User: The target is a bacteriophage SP-beta YorD domain-containing protein from Paenibacillus. Where does this 73-residue minibinder sit on it?

Target: MYKHYIRVDTEGNVIRAFSDAFEQPEPGDLLVTEDGGRHFNLDLWYNGVIPRWHVEGDDLVERTDVELAALWEQYQADHAPQLTEVETLQLALADTYEQLLTAQGDATSAQVALADLYELTLTLQADMVALKGGVS

Starting binder: SESEGYERRRRRLMRIIRIAISRLLDFIAFAIGHHREARRRGDRAIARRESGMIEGAEDLLEQNQAMLSELMQ

Predicted complex (target, then binder):
């Protein structure tokens, strides 16, 4: 038997769901099932960005299709210039990036690219610390 | 001269961070497309792997955006 938890953002939207078979809860995580199966799989996202689940009081509540559609319309309205312009650029860049991965013929190319970005981020963090140390 | 050196390093860092953000956005867009395709095919192992990579890239994006915001202050 495994305990099932959720993690919520400041608005009460569910942003992670997990079983203690794989991860220990952090302070602020909410217990939703005391005696669950090994896996706790919730479908968390509508259209990749809208949380499907939220907390009302102590209850885990799935948003209705009407609510999800309304939130999606609001998201599109709030990001309309970005979605139009960025979406066009992202589709062109994704096609180019996909062709590059295919040309390399390596199924692990995406993991290598992510690892390279991780290492770059660590280097930038260290460089920022060095820059800020000279400020004080 | 010391102030000029600091500003050059700051501007250089900001430029590199913007490149990292651009590459992370490109990676996320590509990985989302692949995740959708894997789900359509019912390939749960690939879809789960893509979802993990998207989450990792989103964490890095947030870190880089925070660094950029801090340097712009």
């Amino acid at each position: 038997m495994y305990k099932h938890y959720i993690r919520v953002d400041t608005e009460g939207n569910v942003i992670r769901a997990f079983s203690d078979a794989f991860e220990q809860p952090e302070p602020g995580d909410l217990l939703v099932t005391e005696d669950g199966g090994r896996h706790f799989n919730l479908d968390l996202w509508y259209n990749g960005v809208i949380p499907r689940w939220h907390v009302e009081g102590d209850d885990l509540v799935e948003r209705t299709d009407v609510e999800l559609a309304a939130l999606w319309e609001q998201y599109q309205a709030d990001h309309a210039p970005q979605l139009t312009e960025v979406e066009t650029l992202q589709l062109a860049l994704a096609d180019t990036y996909e062709q590059l991965l295919t040309a390399q013929g390596d199924a692990t190319s995406a993991q290598v690219a992510l690892a390279d970005l991780y290492e770059l981020t660590l280097t930038l963090q260290a460089d920022m610390v060095a820059l800020k140390g000279g400020v004080s | 001269s010391e102030s000029e050196g600091y500003e050059r390093r700051r501007r250089r860092l900001m430029r590199i961070i913007r490149i990292a953000i651009s590459r992370l956005l490109d990676f996320i867009a590509f990985a989302i497309g692949h995740h959708r395709e894997a789900r359509r095919r019912g390939d749960r192992a690939i879809a789960r792997r893509e979802s993990g990579m998207i989450e990792g890239a989103e964490d890095l994006l947030e870190q880089n955006q925070a660094m950029l915001s801090e340097l712009m202050q």

Expert: Its two helices lie along a helical stretch rich in alanine and leucine, mainly from target A110 to K132. All structures and binding changes here are a model's predictions, not measurements.

User: The first round is H34F/R49L. Binder H34 has no stable target contact, and R49 grazes target Q111. What happens?

Expert: Computed binding goes down sharply, with no reliable placement of the binder. Neither mutation can be blamed alone.

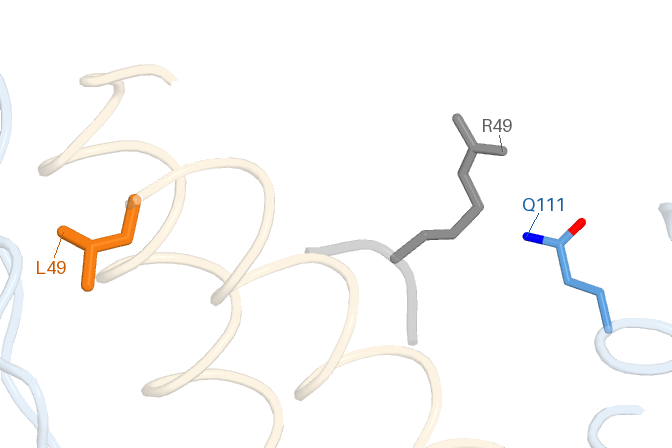
R49L overlaid on the earlier pose near target Q111, with the old side chain gray, the new one orange and the target blue. Throughout, dashed lines are the polar contacts of just the one model drawn; some don't hold up in repeat predictions, and the text doesn't count them.

User: And R23V/M53Y/A57I? Binder R23 rests on target L117, M53 covers A110, Q111 and L114, and A57 skims L114.

Expert: Computed binding holds about level. Y53 hydrogen-bonds to target Q111, while V23 and I57 hardly touch. The pose shifts, bringing binder R15 and R18 onto the target but taking F27 off L114, so gains may offset losses.

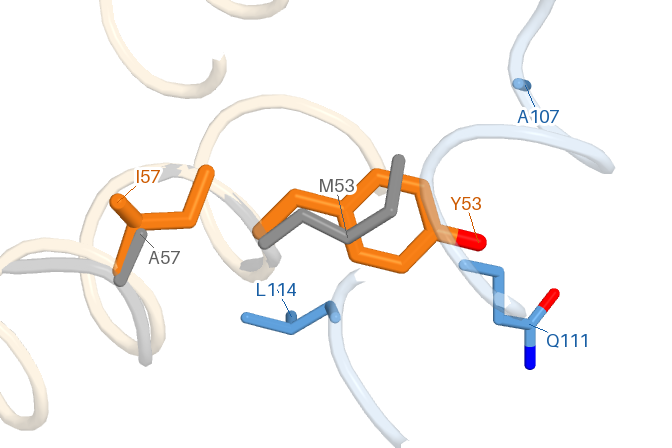
M53Y/A57I in the new pose, with target A107, Q111 and L114.

User: What about R9F/R23F/E55Y? The arginines touch target L131 and L117 respectively; E55 has no regular partner.

Expert: Computed binding falls a long way. Without a trustworthy pose, contacts cannot explain why.

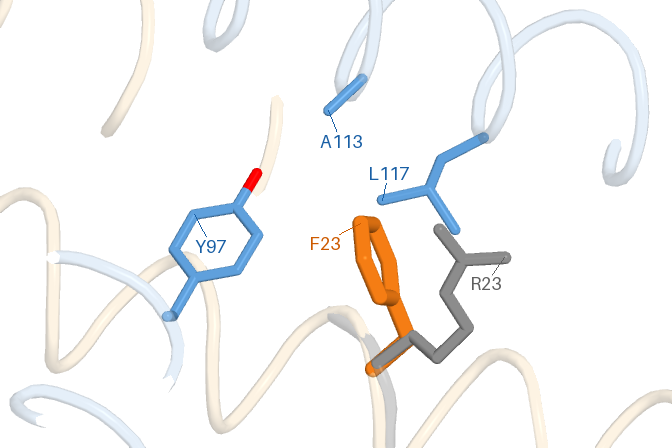
R23F on the earlier pose, with target Y97, A113 and L117.

User: In I17V/L60F, the isoleucine starts against target L124, and the leucine against L117, Y118 and T121. The result?

Expert: Computed binding goes down, and the pose becomes uncertain. Phenylalanine may crowd leucine's niche, or the shorter valine may lose packing.

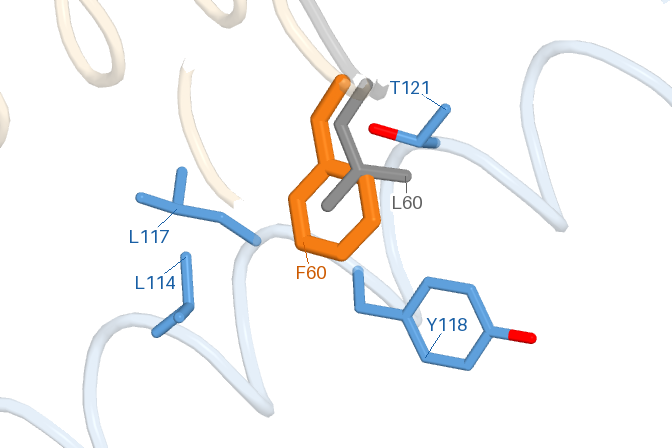
L60F among target L114, L117, Y118 and T121.

User: N64Q changes a residue that hydrogen-bonds to target T121. Does it matter?

Expert: It lowers computed binding and leaves no dependable pose. Glutamine keeps the amide but is one carbon longer, so reach probably matters here.

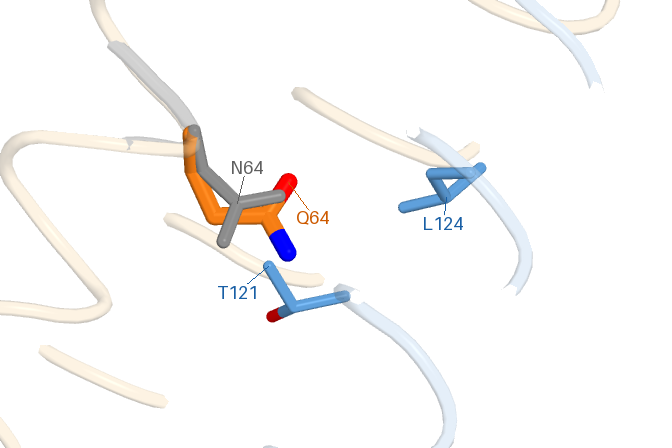
N64Q on the earlier pose, beside target T121 and L124.

User: How about I16R/H34S/Q63I? Binder I16 lies on target L124, H34 has no steady partner, and Q63 hydrogen-bonds to target Q125.

Expert: Computed binding goes up, and this replaces the starting design as the current lead. R16 keeps target L124 and adds a salt bridge to D127, I63 packs against T121 and Q125, and binder F27 gains L117. Arginine plausibly suits a spot where a greasy residue adjoins an acid, though no mutation is isolated.

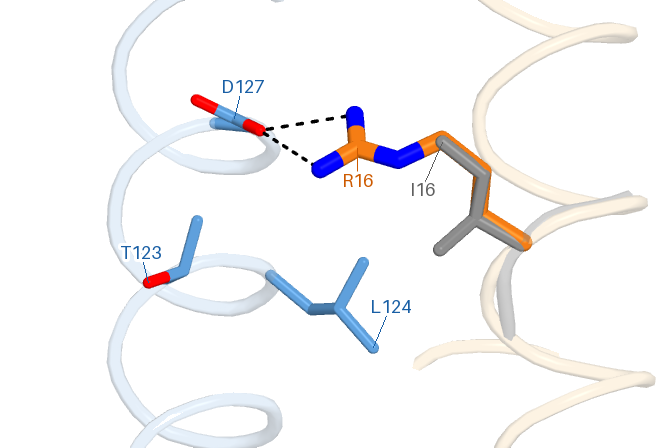
I16R in the new pose, with target T123, L124 and D127.

User: Next is R49L/E70D. Binder R49 now hydrogen-bonds to target Q111, while E70 touches M128 and pairs with K132.

Expert: There is a steep drop in computed binding, and no convincing pose. Both rounds containing R49L fare badly, which casts suspicion on that leucine without proving it responsible.

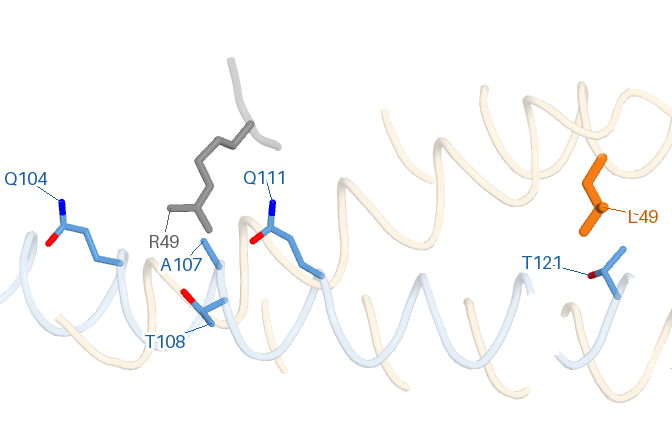
R49L on the earlier pose, near target Q104, A107, T108 and Q111.

User: What does E50F do? The glutamate just brushes target A107.

Expert: It raises computed binding and joins the current lead. F50 lies over target A107 and A110. These small alanines likely leave a nonpolar patch better suited to a ring than to a charge.

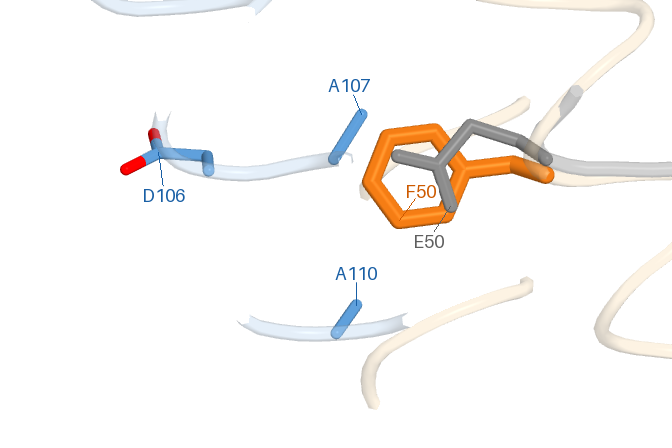
E50F with target D106, A107 and A110.

User: And Y6R/F27L/R49A? Binder Y6 touches target L131; F27 covers A110, A113, L114 and L117; R49 meets A107 and hydrogen-bonds to T108 and Q111.

Expert: Computed binding barely moves. R6 adds target V135, L27 gives up L117, and A49 loses contact, while binder F30 and F50 gain D106. R49's hydrogen bonds appear dispensable, at least in this combination.

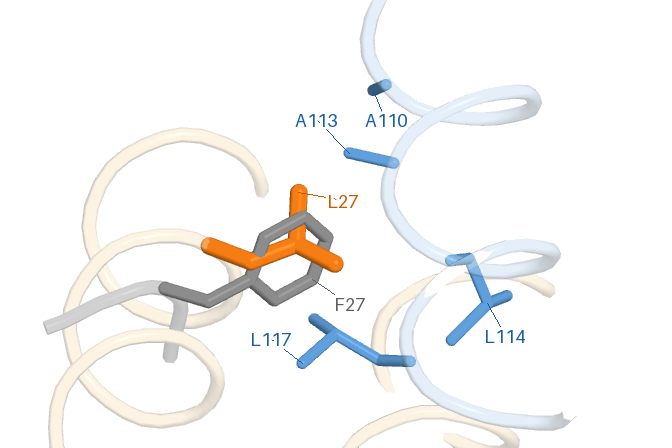
F27L with target A110, A113, L114 and L117.

User: What of I46L, where isoleucine sits against target A103 and Q104?

Expert: Computed binding is essentially unchanged. L46 keeps only A103, and binder F50 slips off target A110, suggesting that the lost contacts contribute little.

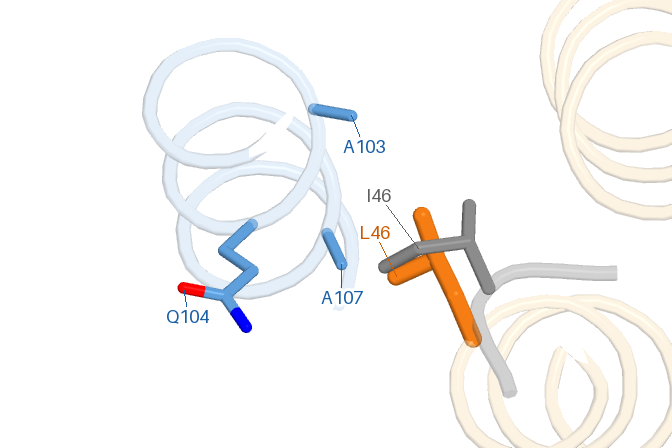
I46L beside target A103, Q104 and A107.

User: E70K reverses a charge that lies against target M128 and pairs with K132. What follows?

Expert: Little changes in computed binding. K70 retains M128 without the salt bridge, so that pairing at the site's edge is probably worth little.

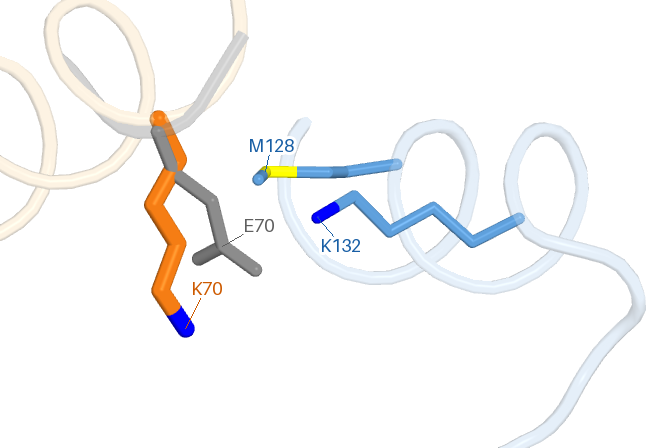
E70K with target M128 and K132.

User: How does L24F/M53F fare? Binder L24 touches target L117, and M53 spans A107, A110, Q111 and L114.

Expert: Computed binding stays about level. Both rings keep those partners, but binder L60 loses target L117 and I63 loses T121. The added bulk seems to rearrange packing without improving it.

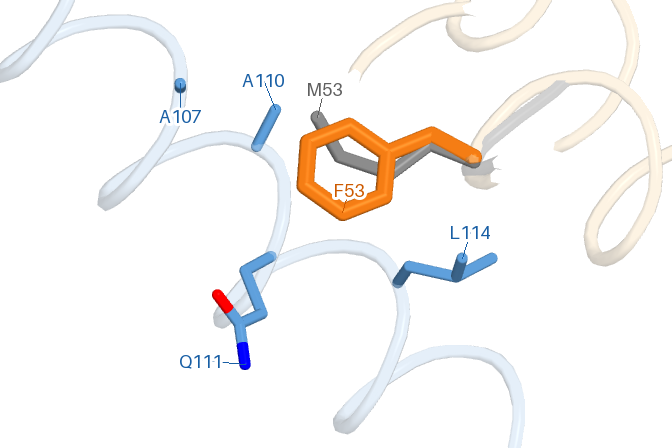
M53F in the new pose, with target A107, A110, Q111 and L114.

User: Consider L13Y/R23A/L60D. Binder L13 meets target D127 and M128, R23 meets L117, and L60 meets L117, Y118 and T121.

Expert: Computed binding goes far down. Y13 trades M128 for L131, A23 scarcely reaches L117, and D60 keeps only Y118. Placing a charge in a hydrophobic patch is a likely cost, although the other mutations may contribute.

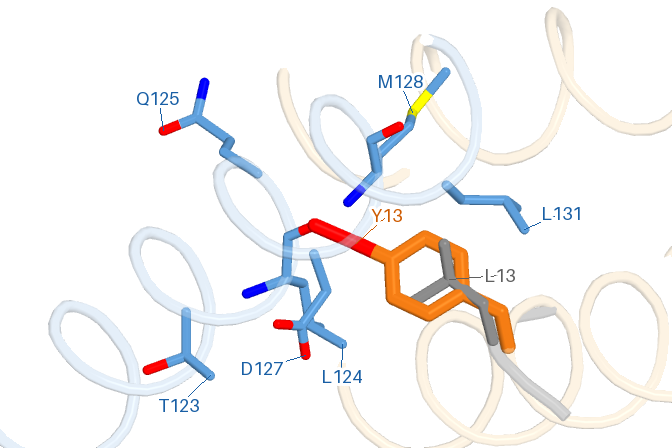
L13Y near target L124, D127, M128 and L131.

User: And R23Y/E70D, with the arginine on target L117 and the glutamate on M128 and K132?

Expert: No real shift appears in computed binding. D70 preserves the salt bridge, and Y23 adds target A94 and Y97. The contacts don't explain why that wider reach brings no benefit.

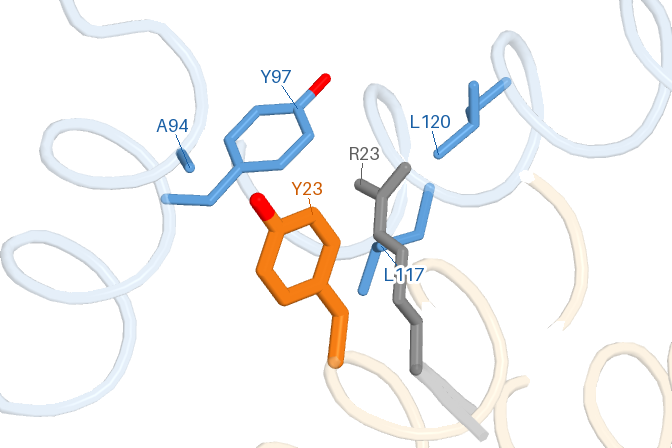
R23Y with target A94, Y97, L117 and L120.

User: In L13V/I17M, the leucine starts on target D127 and M128, the isoleucine on L124. Any effect?

Expert: Computed binding remains much the same. V13 swaps M128 for L131 while M17 picks up M128, so the hydrophobic coverage is probably just redistributed.

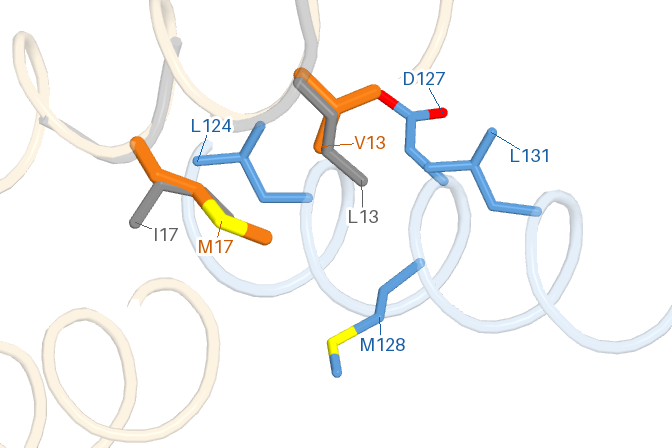
L13V/I17M with target L124, D127, M128 and L131.

User: What about D43F/A57F? D43, in the binder's loop, lightly touches target L100 and A103, and A57 skims L114.

Expert: Computed binding rises, making this the current lead. F43 packs against target T96, Q99, L100 and A103, and F57 against A113, L114 and L117. Binder R41 gains a hydrogen bond to target Q99, while F27 loses A110 and L114. Both rings plausibly fill underused space, but their contributions cannot be separated.

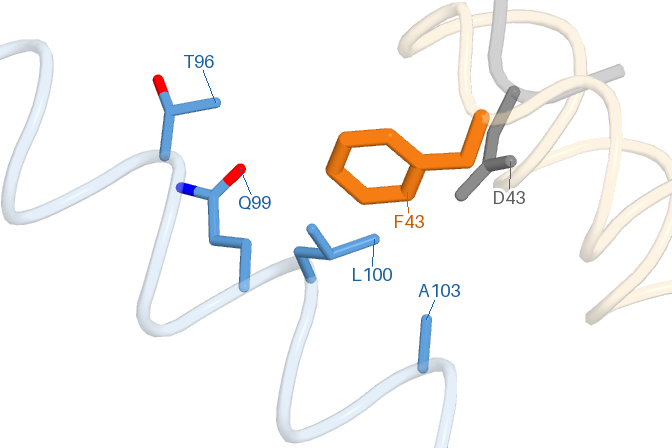
D43F with target T96, Q99, L100 and A103.

User: Which design comes out best overall?

Expert: That one, carrying I16R/H34S/D43F/E50F/A57F/Q63I. Its computed binding is far above the starting design's, and its interface is confidently predicted.

Its sequence: SESEGYERRRRRLMRRIRIAISRLLDFIAFAIGSHREARRRGFRAIARRFSGMIEGFEDLLEINQAMLSELMQ

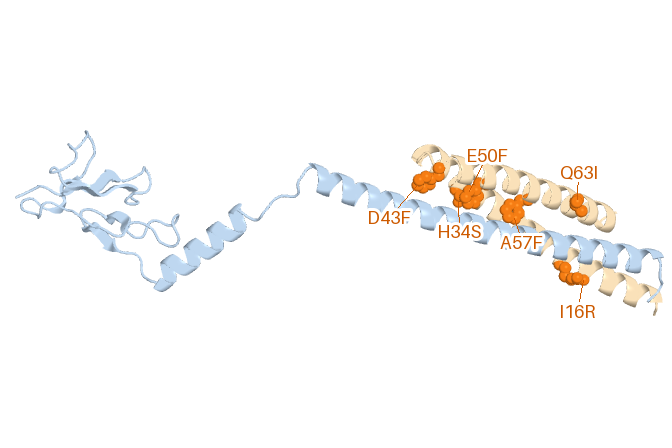
The whole complex, with the target pale blue, the binder pale orange and side chains that differ from the start as orange spheres.

User: So what does this target want from a binder?

Expert: The predictions favor hydrophobic coverage along the helical site. Aromatic rings suit the alanine-rich part, most clearly at binder position 50, and at 43 and 57 as a pair. Binder M53, L60, I63 and M67 continue the nonpolar strip toward target M128, flanked by L13, I17 and L24 on the other helix. Among polar residues, they favor asparagine at 64 for target T121 and, less certainly, arginine at 16 for target D127.

Position 70 tolerates a charge reversal, and rings at 24 and 53 bring no evident gain. The predictions argue against lengthening N64 to glutamine and, from combined mutations only, against leucine at 49 and aspartate or phenylalanine at 60.